An aspartate on a loop of the Zavarzinia monooxygenase stands out in this site, with three residues of the starting nanobody hydrogen bonded to it.

Target sequence: MSEAATRHEGPSNNMVGPVLRAGELADVIVEAIRRDNPDDDVNVIDKRAYLRVQVDGECVVRRATVEELLRRPFLMQEIEPILASFAGQIEATERYIRFFLDNRR

Starting nanobody: QVQLVESGGGLVRTGGSLRLSCAASGSTSSIYFMKWYRQAPGLQREWIATIGKTGRTSYASSVEGRFTGSRENEETVYLYLNNLEPEDTAVYYCEVDLNLSEPGYWGQGTQVTVSS

In silico complex, binder last:
């Protein structure tokens, strides 16, 4: 159990997703993730100053979903100031941000 | 190319129920998610439900507990509207997402009218 992830560097889990600085926009992004990843369990770990979002294998945030929640135009670049870190690889476009496994495991 | 047809709308009394359906046709193998929206006159379109590829569902808080979505197959989803109130009066739309790089497809909508 705990032994699997020790000092071997090999990943022992497939969780990907952002670590967001807490605040109104972070709450919106978490909700957008729930809507945009409907087949997945979205785990959110609240560290008070930060929210760690974990999804197995792939985590997507779509601009359109964020705009629906905010009821205003939104640029995906607006996420950058609150994106403290992330797990996995990142693919960012004007329409979405996608976090995913390095080798698609 | 994907075409969407919503159906099942109509006039119903307060407290009544309806079942909406959304049927997709065409090149449906790339359909990712199917979503339900509604738009009342003079208001912005409101997301109300998402039905994932596996049939898992999520709902807007305004309808949770009263509306139930389900997936019959990759091309067809339903939305069961229960305990309807006059504020549920709207045109209900189905939307499909294909992939992240392309805009989704929308149906023309089906009218739901709830009388008091």
């Amino acid at each position: 159990m705990s032994e699997a992830a020790t000092r071997h560097e090999g990943p022992s889990n497939n969780m990907v997703g952002p670590v967001l600085r807490a605040g109104e926009l972070a709450d919106v992004i978490v909700e957008a993730i729930r809507r945009d990843n409907p087949d997945d369990d979205v785990n959110v770990i609240d560290k008070r100053a930060y929210l760690r979002v974990q999804v197995d294998g792939e985590c997507v945030v779509r601009r359109a979903t964020v705009e629906e929640l905010l009821r205003r135009p939104f640029l995906m670049q607006e996420i950058e100031p609150i994106l403290a870190s992330f797990a996995g690889q990142i693919e960012a476009t004007e329409r979405y941000i996608r976090f995913f496994l390095d080798n698609r495991r | 190319q994907v075409q969407l047809v919503e159906s099942g709308g109509g006039l119903v009394r307060t407290g009544g129920s309806l079942r909406l359906s959304c049927a997709a046709s065409g090149s449906t193998s790339s359909i990712y998610f199917m979503k339900w929206y509604r738009q009342a006159p003079g208001l912005q379109r409101e997301w109300i439900a998402t039905i994932g590829k596996t049939g898992r569902t999520s709902y807007a808080s305004s309808v949770e507990g009263r509306f139930t979505g389900s997936r019959e197959n990759e091309e067809t989803v339903y939305l069961y509207l229960n305990n309807l109130e006059p504020e549920d009066t709207a045109v209900y739309y189905c939307e499909v997402d294909l992939n992240l790089s392309e805009p989704g497809y929308w149906g023309q909508g089906t009218q739901v009218t709830v009388s008091s």

Every structure and outcome here is computed, and none has been confirmed by experiment. Numbering runs sequentially along each chain, not by an antibody scheme, and mutations are always in the binder.

The aspartate is target D39, held by the binder's CDR2. CDR1 meets target D36, P38 and E58, while CDR3 lies across strands bearing target V60, R62 and Y96.

The first mutant pairs T50->I with T54->Y in CDR2, where T50 rests on target P38 and T54 hydrogen bonds to target D39. Its predicted grip is far looser than before. No reliable pose emerges, so crowding by the larger side chains is only a guess.

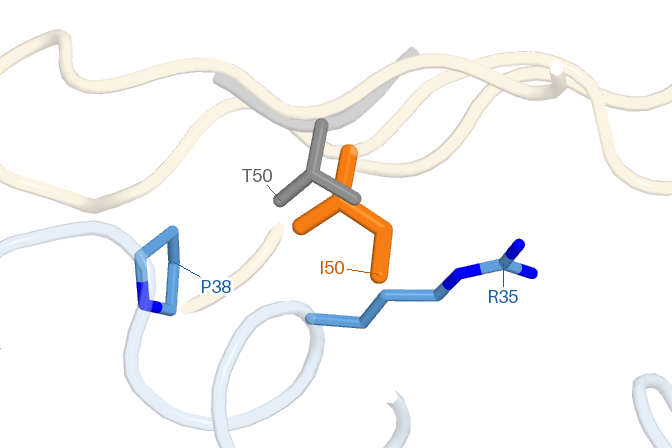
T50->I beside target R35 and P38, with the old side chain gray, the new one orange and target residues blue. In every panel, a dashed line is a polar contact in that particular model; some don't hold up in repeat predictions, and the text doesn't count them.

G52->R and G55->P replace CDR2 glycines that graze target D39, with G52 also near target P38. They likely make a much looser binder than the parent sequence. The mutant cannot be placed confidently; perhaps the turn needs glycine's small size or flexibility.

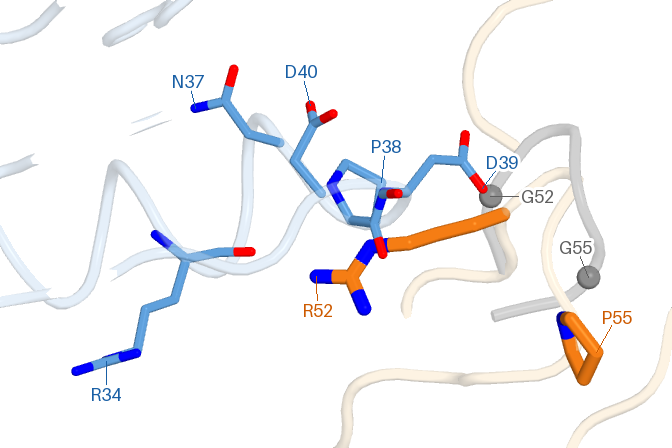
G52->R and G55->P, laid onto the parent's pose near target P38 and D39.

In CDR3, D97->E lengthens the salt bridge partner of target R62, and S101->D changes a residue skimming target R95 and Y96. In predicted binding, this is an improvement, and the mutant becomes the parent sequence. E97 keeps the bridge, and D101 gains a backbone hydrogen bond with target R95. Extra negative charge plausibly suits these arginine-rich strands, though either mutation could be responsible.

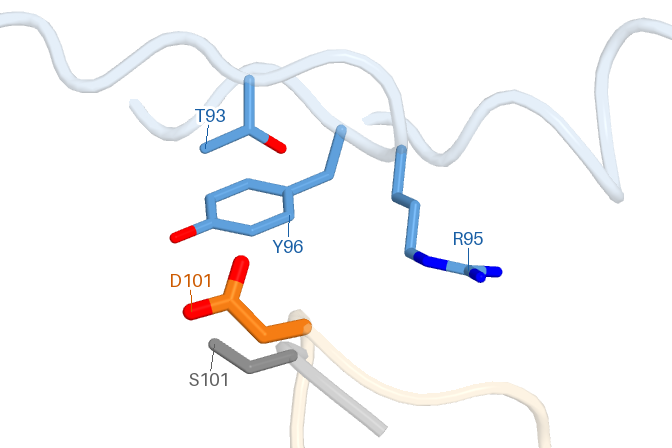
S101->D near target T93, R95 and Y96.

T54->A removes a hydroxyl at target D39, while L100->I reshapes a CDR3 side chain lying against target V60 and Y96. The modelled complex weakens greatly and has no dependable pose. A lost hydrogen bond or awkward branching could be the cause.

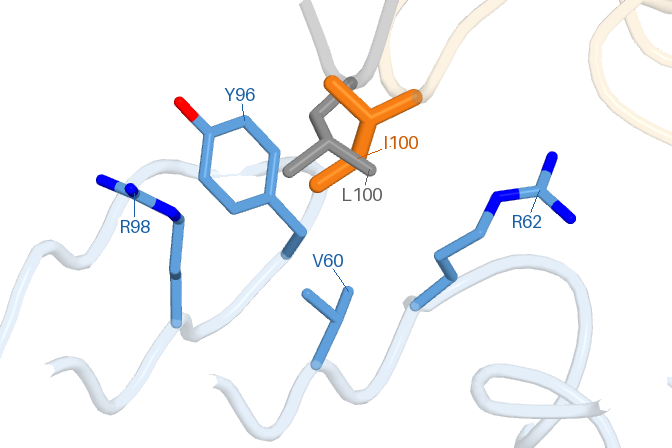
L100->I among target V60, R62, Y96 and R98.

Y32->F removes the CDR1 hydroxyl that bonds to target E58, and R56->Y replaces the CDR2 arginine that grips target D39 and pairs with target D41. The predicted complex seems far more loosely bound. Its geometry is uncertain, but both mutations remove partners for target acids, which may explain the loss.

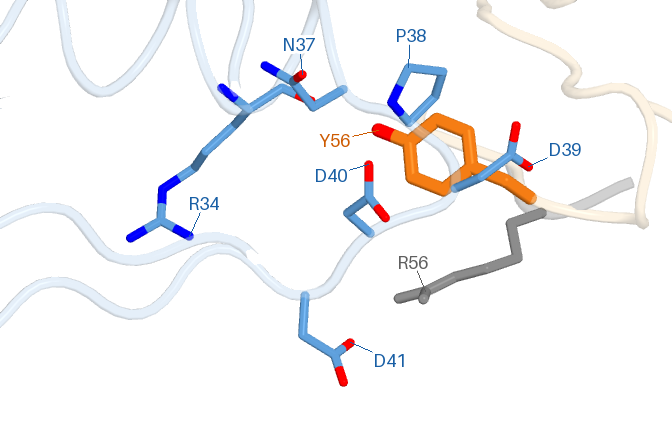
R56->Y, laid onto the parent's pose near target D39, D40 and D41.

Y32->R changes the residue hydrogen bonded to target E58, and L98->V shortens a CDR3 residue with no lasting target contact. The computed binding call is a gain, and both mutations are carried forward. R32 forms a salt bridge with target E58, which may outweigh its closeness to the positive target R62. An indirect contribution from V98 remains possible.

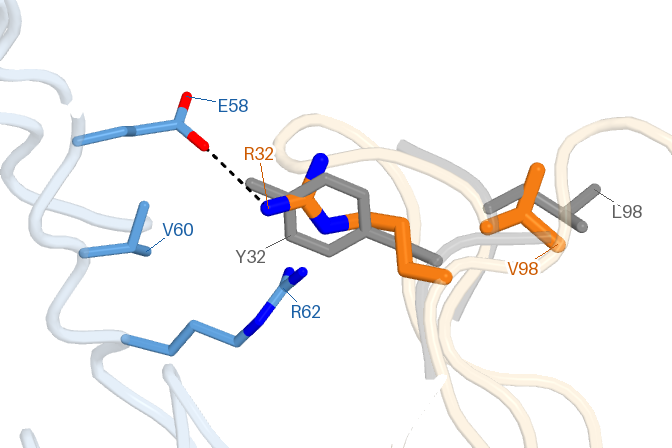
Y32->R and L98->V with target E58, V60 and R62.

T50->F and G52->N enlarge two residues beside target P38, the first packed against it and the second just brushing it. This mutant's expected grip is much looser than the parent's. There is no trustworthy pose to inspect, but room beside the proline may be limited.

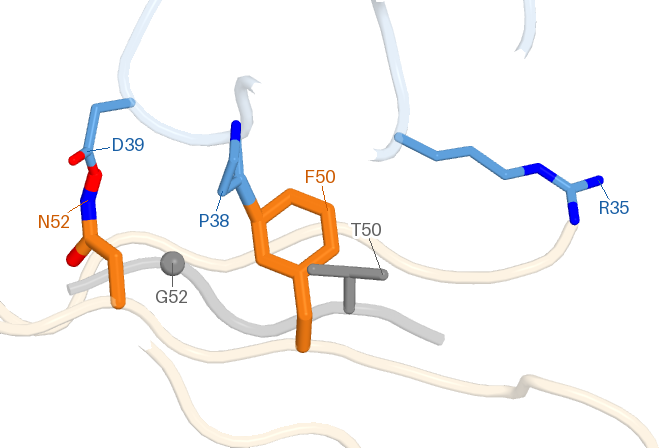
T50->F and G52->N near target R35, P38 and D39.

F33->I alters the CDR1 contact with target D36 and P38, and L100->Q alters the packing on target V60, Y96 and R98. Together they likely make a far looser binder. I33 keeps both partners, while Q100 keeps only target V60 and Y96. A polar amide may suit that greasy patch poorly, despite new contacts from binder D101 and E102.

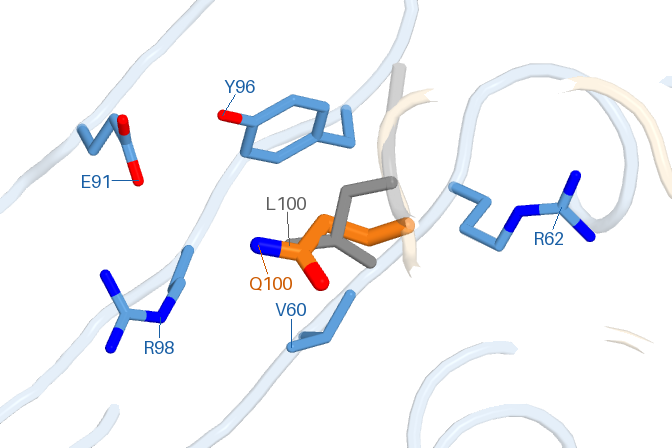
L100->Q with target V60, Y96 and R98.

R56->D reverses the charge paired with target D41, and L100->V shortens the side chain on target V60, Y96 and R98. For predicted binding, this is a large step backward, with no convincing pose. Repulsion from the acidic loop and a shorter hydrophobic reach are both plausible causes.

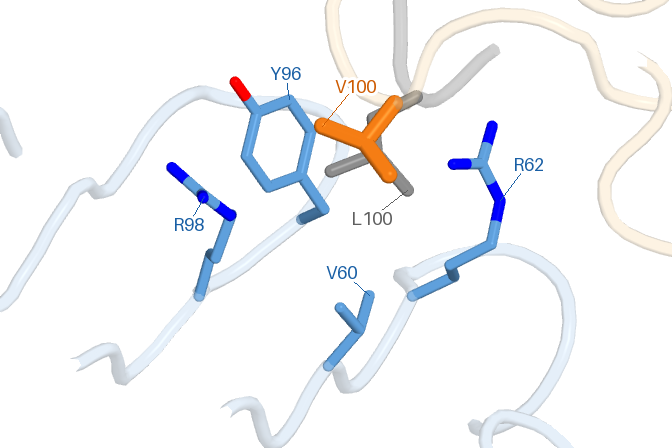
L100->V with target V60, R62, Y96 and R98.

K53->H and R56->H change two CDR2 residues bonded to target D39, the latter also bridging to target D41. The computed complex weakens sharply. H53 retains its backbone bond, but H56 holds only the backbone of target P38. Histidine probably lacks the reach and charge needed at position 56.

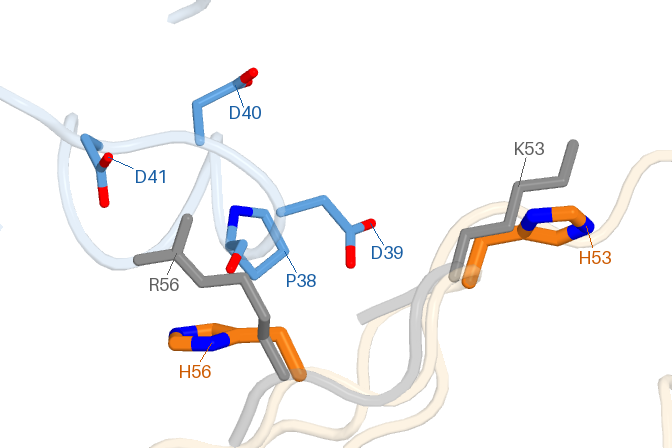
K53->H and R56->H along target P38, D39, D40 and D41.

F33->L trims the side chain on target D36 and P38, and S58->V changes a CDR2 serine without a steady partner. The modelled complex seems much more tightly bound, and this mutant becomes the parent sequence. L33 sits against target P38 and R62, and V58 against target R35 and P38. Binder D101 trades its bond with target R95 for one with target T93. Better nonpolar cover around the proline is a likely reason, although the two mutations cannot be separated.

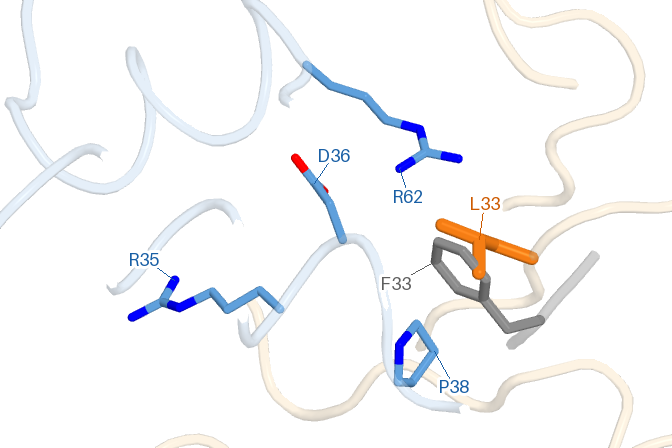
F33->L among target R35, D36, P38 and R62.

In CDR3, L100->K puts a charge where leucine meets target V60 and Y96, and P103->F replaces a proline resting on target R95. The predicted binding call is a loss. K100 leaves target V60 and lies near target R98, while F103 only grazes target R63. Charge repulsion and lost packing probably both contribute.

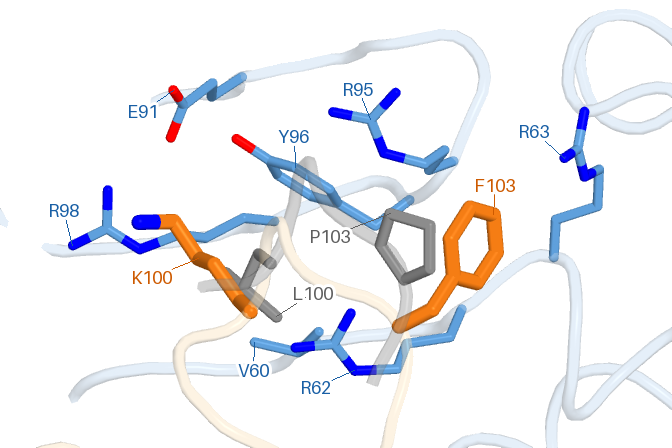
L100->K and P103->F with target V60, R63, R95, Y96 and R98.

G52->N adds a side chain where glycine skims target P38 and D39, and L100->D replaces the leucine on target V60 and Y96. The mutant's modelled grip is far looser. D100 bridges to target R62 but gives up target V60. N52 presses on target P38, and binder K53 and T54 lose their backbone bonds to target D39, suggesting that CDR2 is displaced.

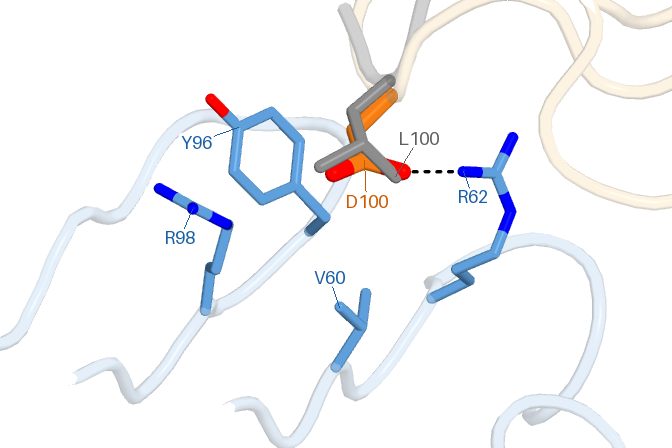
L100->D with target V60, R62, Y96 and R98.

R56->K and E97->Y change the salt bridge partners of target D41 and R62, respectively. They likely make a looser binder than the parent sequence. K56 keeps its bridge but drops a bond to the backbone of target P38, and Y97 touches target R62 without pairing its charge. Either missing interaction could matter.

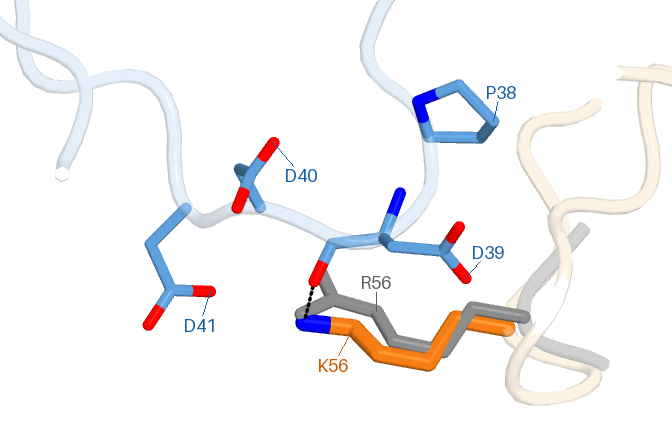
R56->K beside target P38, D39 and D41.

L33->Q and T50->R replace two residues lying on target P38, with L33 also touching target R62. In computed binding, this is a major step backward. Yet Q33 bonds to the backbone of target D36, and R50 bridges to that aspartate and bonds to target R35 and T65. These gains do not explain the result; the cost may lie in burying polar groups and bringing R50 near target R62.

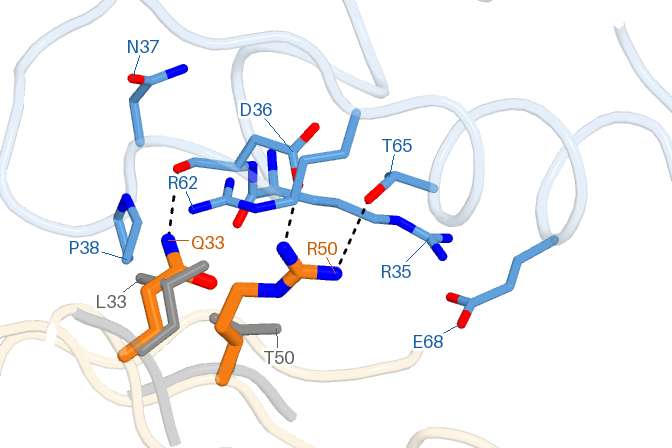
L33->Q and T50->R among target R35, D36, P38, R62 and T65.

The next mutant combines L33->Q with P103->W, changing the packing on target P38 and R62 and on target R95. The complex is predicted to weaken. Both new side chains make only glancing contact, so lost packing is the probable cause.

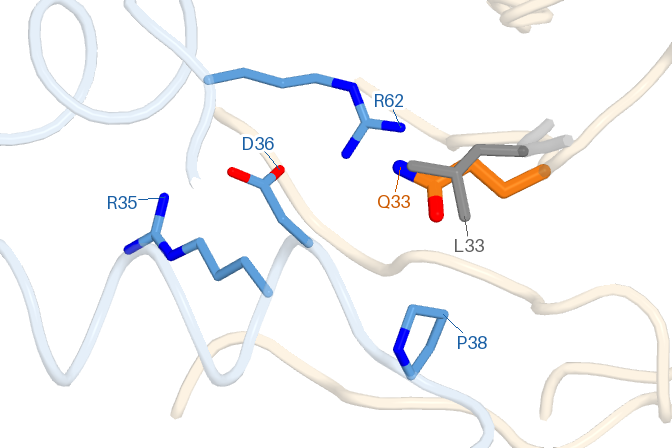
L33->Q near target R35, D36, P38 and R62.

G52->S adds a hydroxyl where glycine brushes target P38 and D39, and T54->G strips a side chain bonded to target D39. The computed complex seems much more loosely bound. S52 bonds to target D39, but G54 scarcely reaches it and binder K53 loses its backbone bond. One new bond apparently cannot replace the original network.

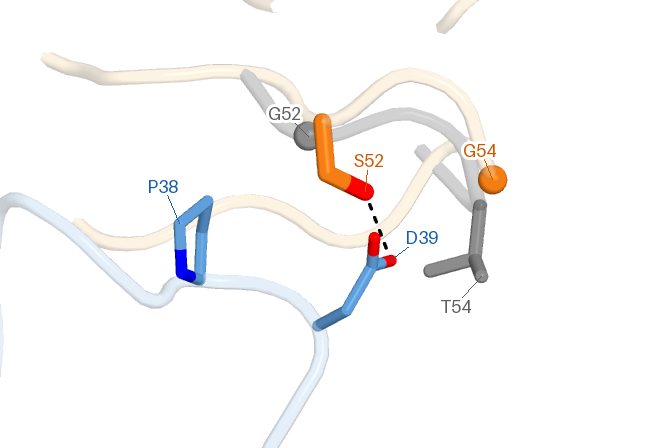
G52->S and T54->G beside target P38 and D39.

The best design carries Y32->R, F33->L, S58->V, D97->E, L98->V and S101->D, and is predicted to bind far better than the start, in a confidently modelled pose.

Final sequence: QVQLVESGGGLVRTGGSLRLSCAASGSTSSIRLMKWYRQAPGLQREWIATIGKTGRTVYASSVEGRFTGSRENEETVYLYLNNLEPEDTAVYYCEVEVNLDEPGYWGQGTQVTVSS

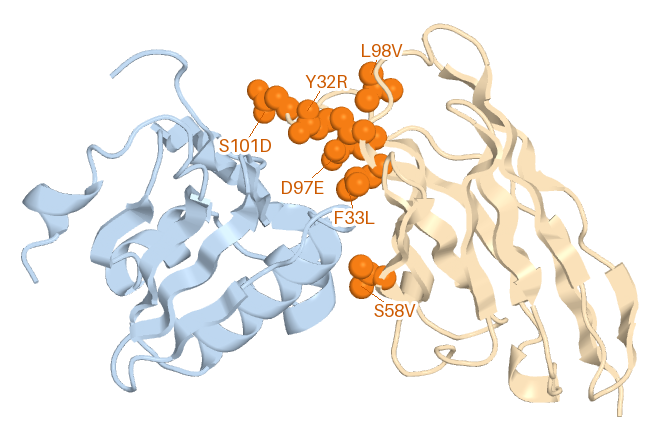
The final complex, with the target pale blue, the binder pale orange and side chains that differ from the start as orange spheres.

The predictions favor a binder that holds the target's acidic loop with a compact CDR2: G52 leaves room, the K53 backbone and T54 bond to target D39, and R56 reaches target D41. Around target P38 they favor modest, uncharged side chains, namely binder L33, T50 and V58. On the strands they favor binder L100 against target V60 and Y96, with P103 on nearby target R95. Polar partners complete the fit, with binder R32 at target E58, binder E97 at target R62 and binder D101 at target T93. Framework residues Y37, Q44 and W47 also make contact but go untested.

Because the mutations come in pairs, lessons about single positions are inferences. With that caution, the predictions argue against bulk at binder position 50, a side chain at 52, glutamine at 33, and replacing T54, R56 or L100, even where the substitute offers a new hydrogen bond or salt bridge.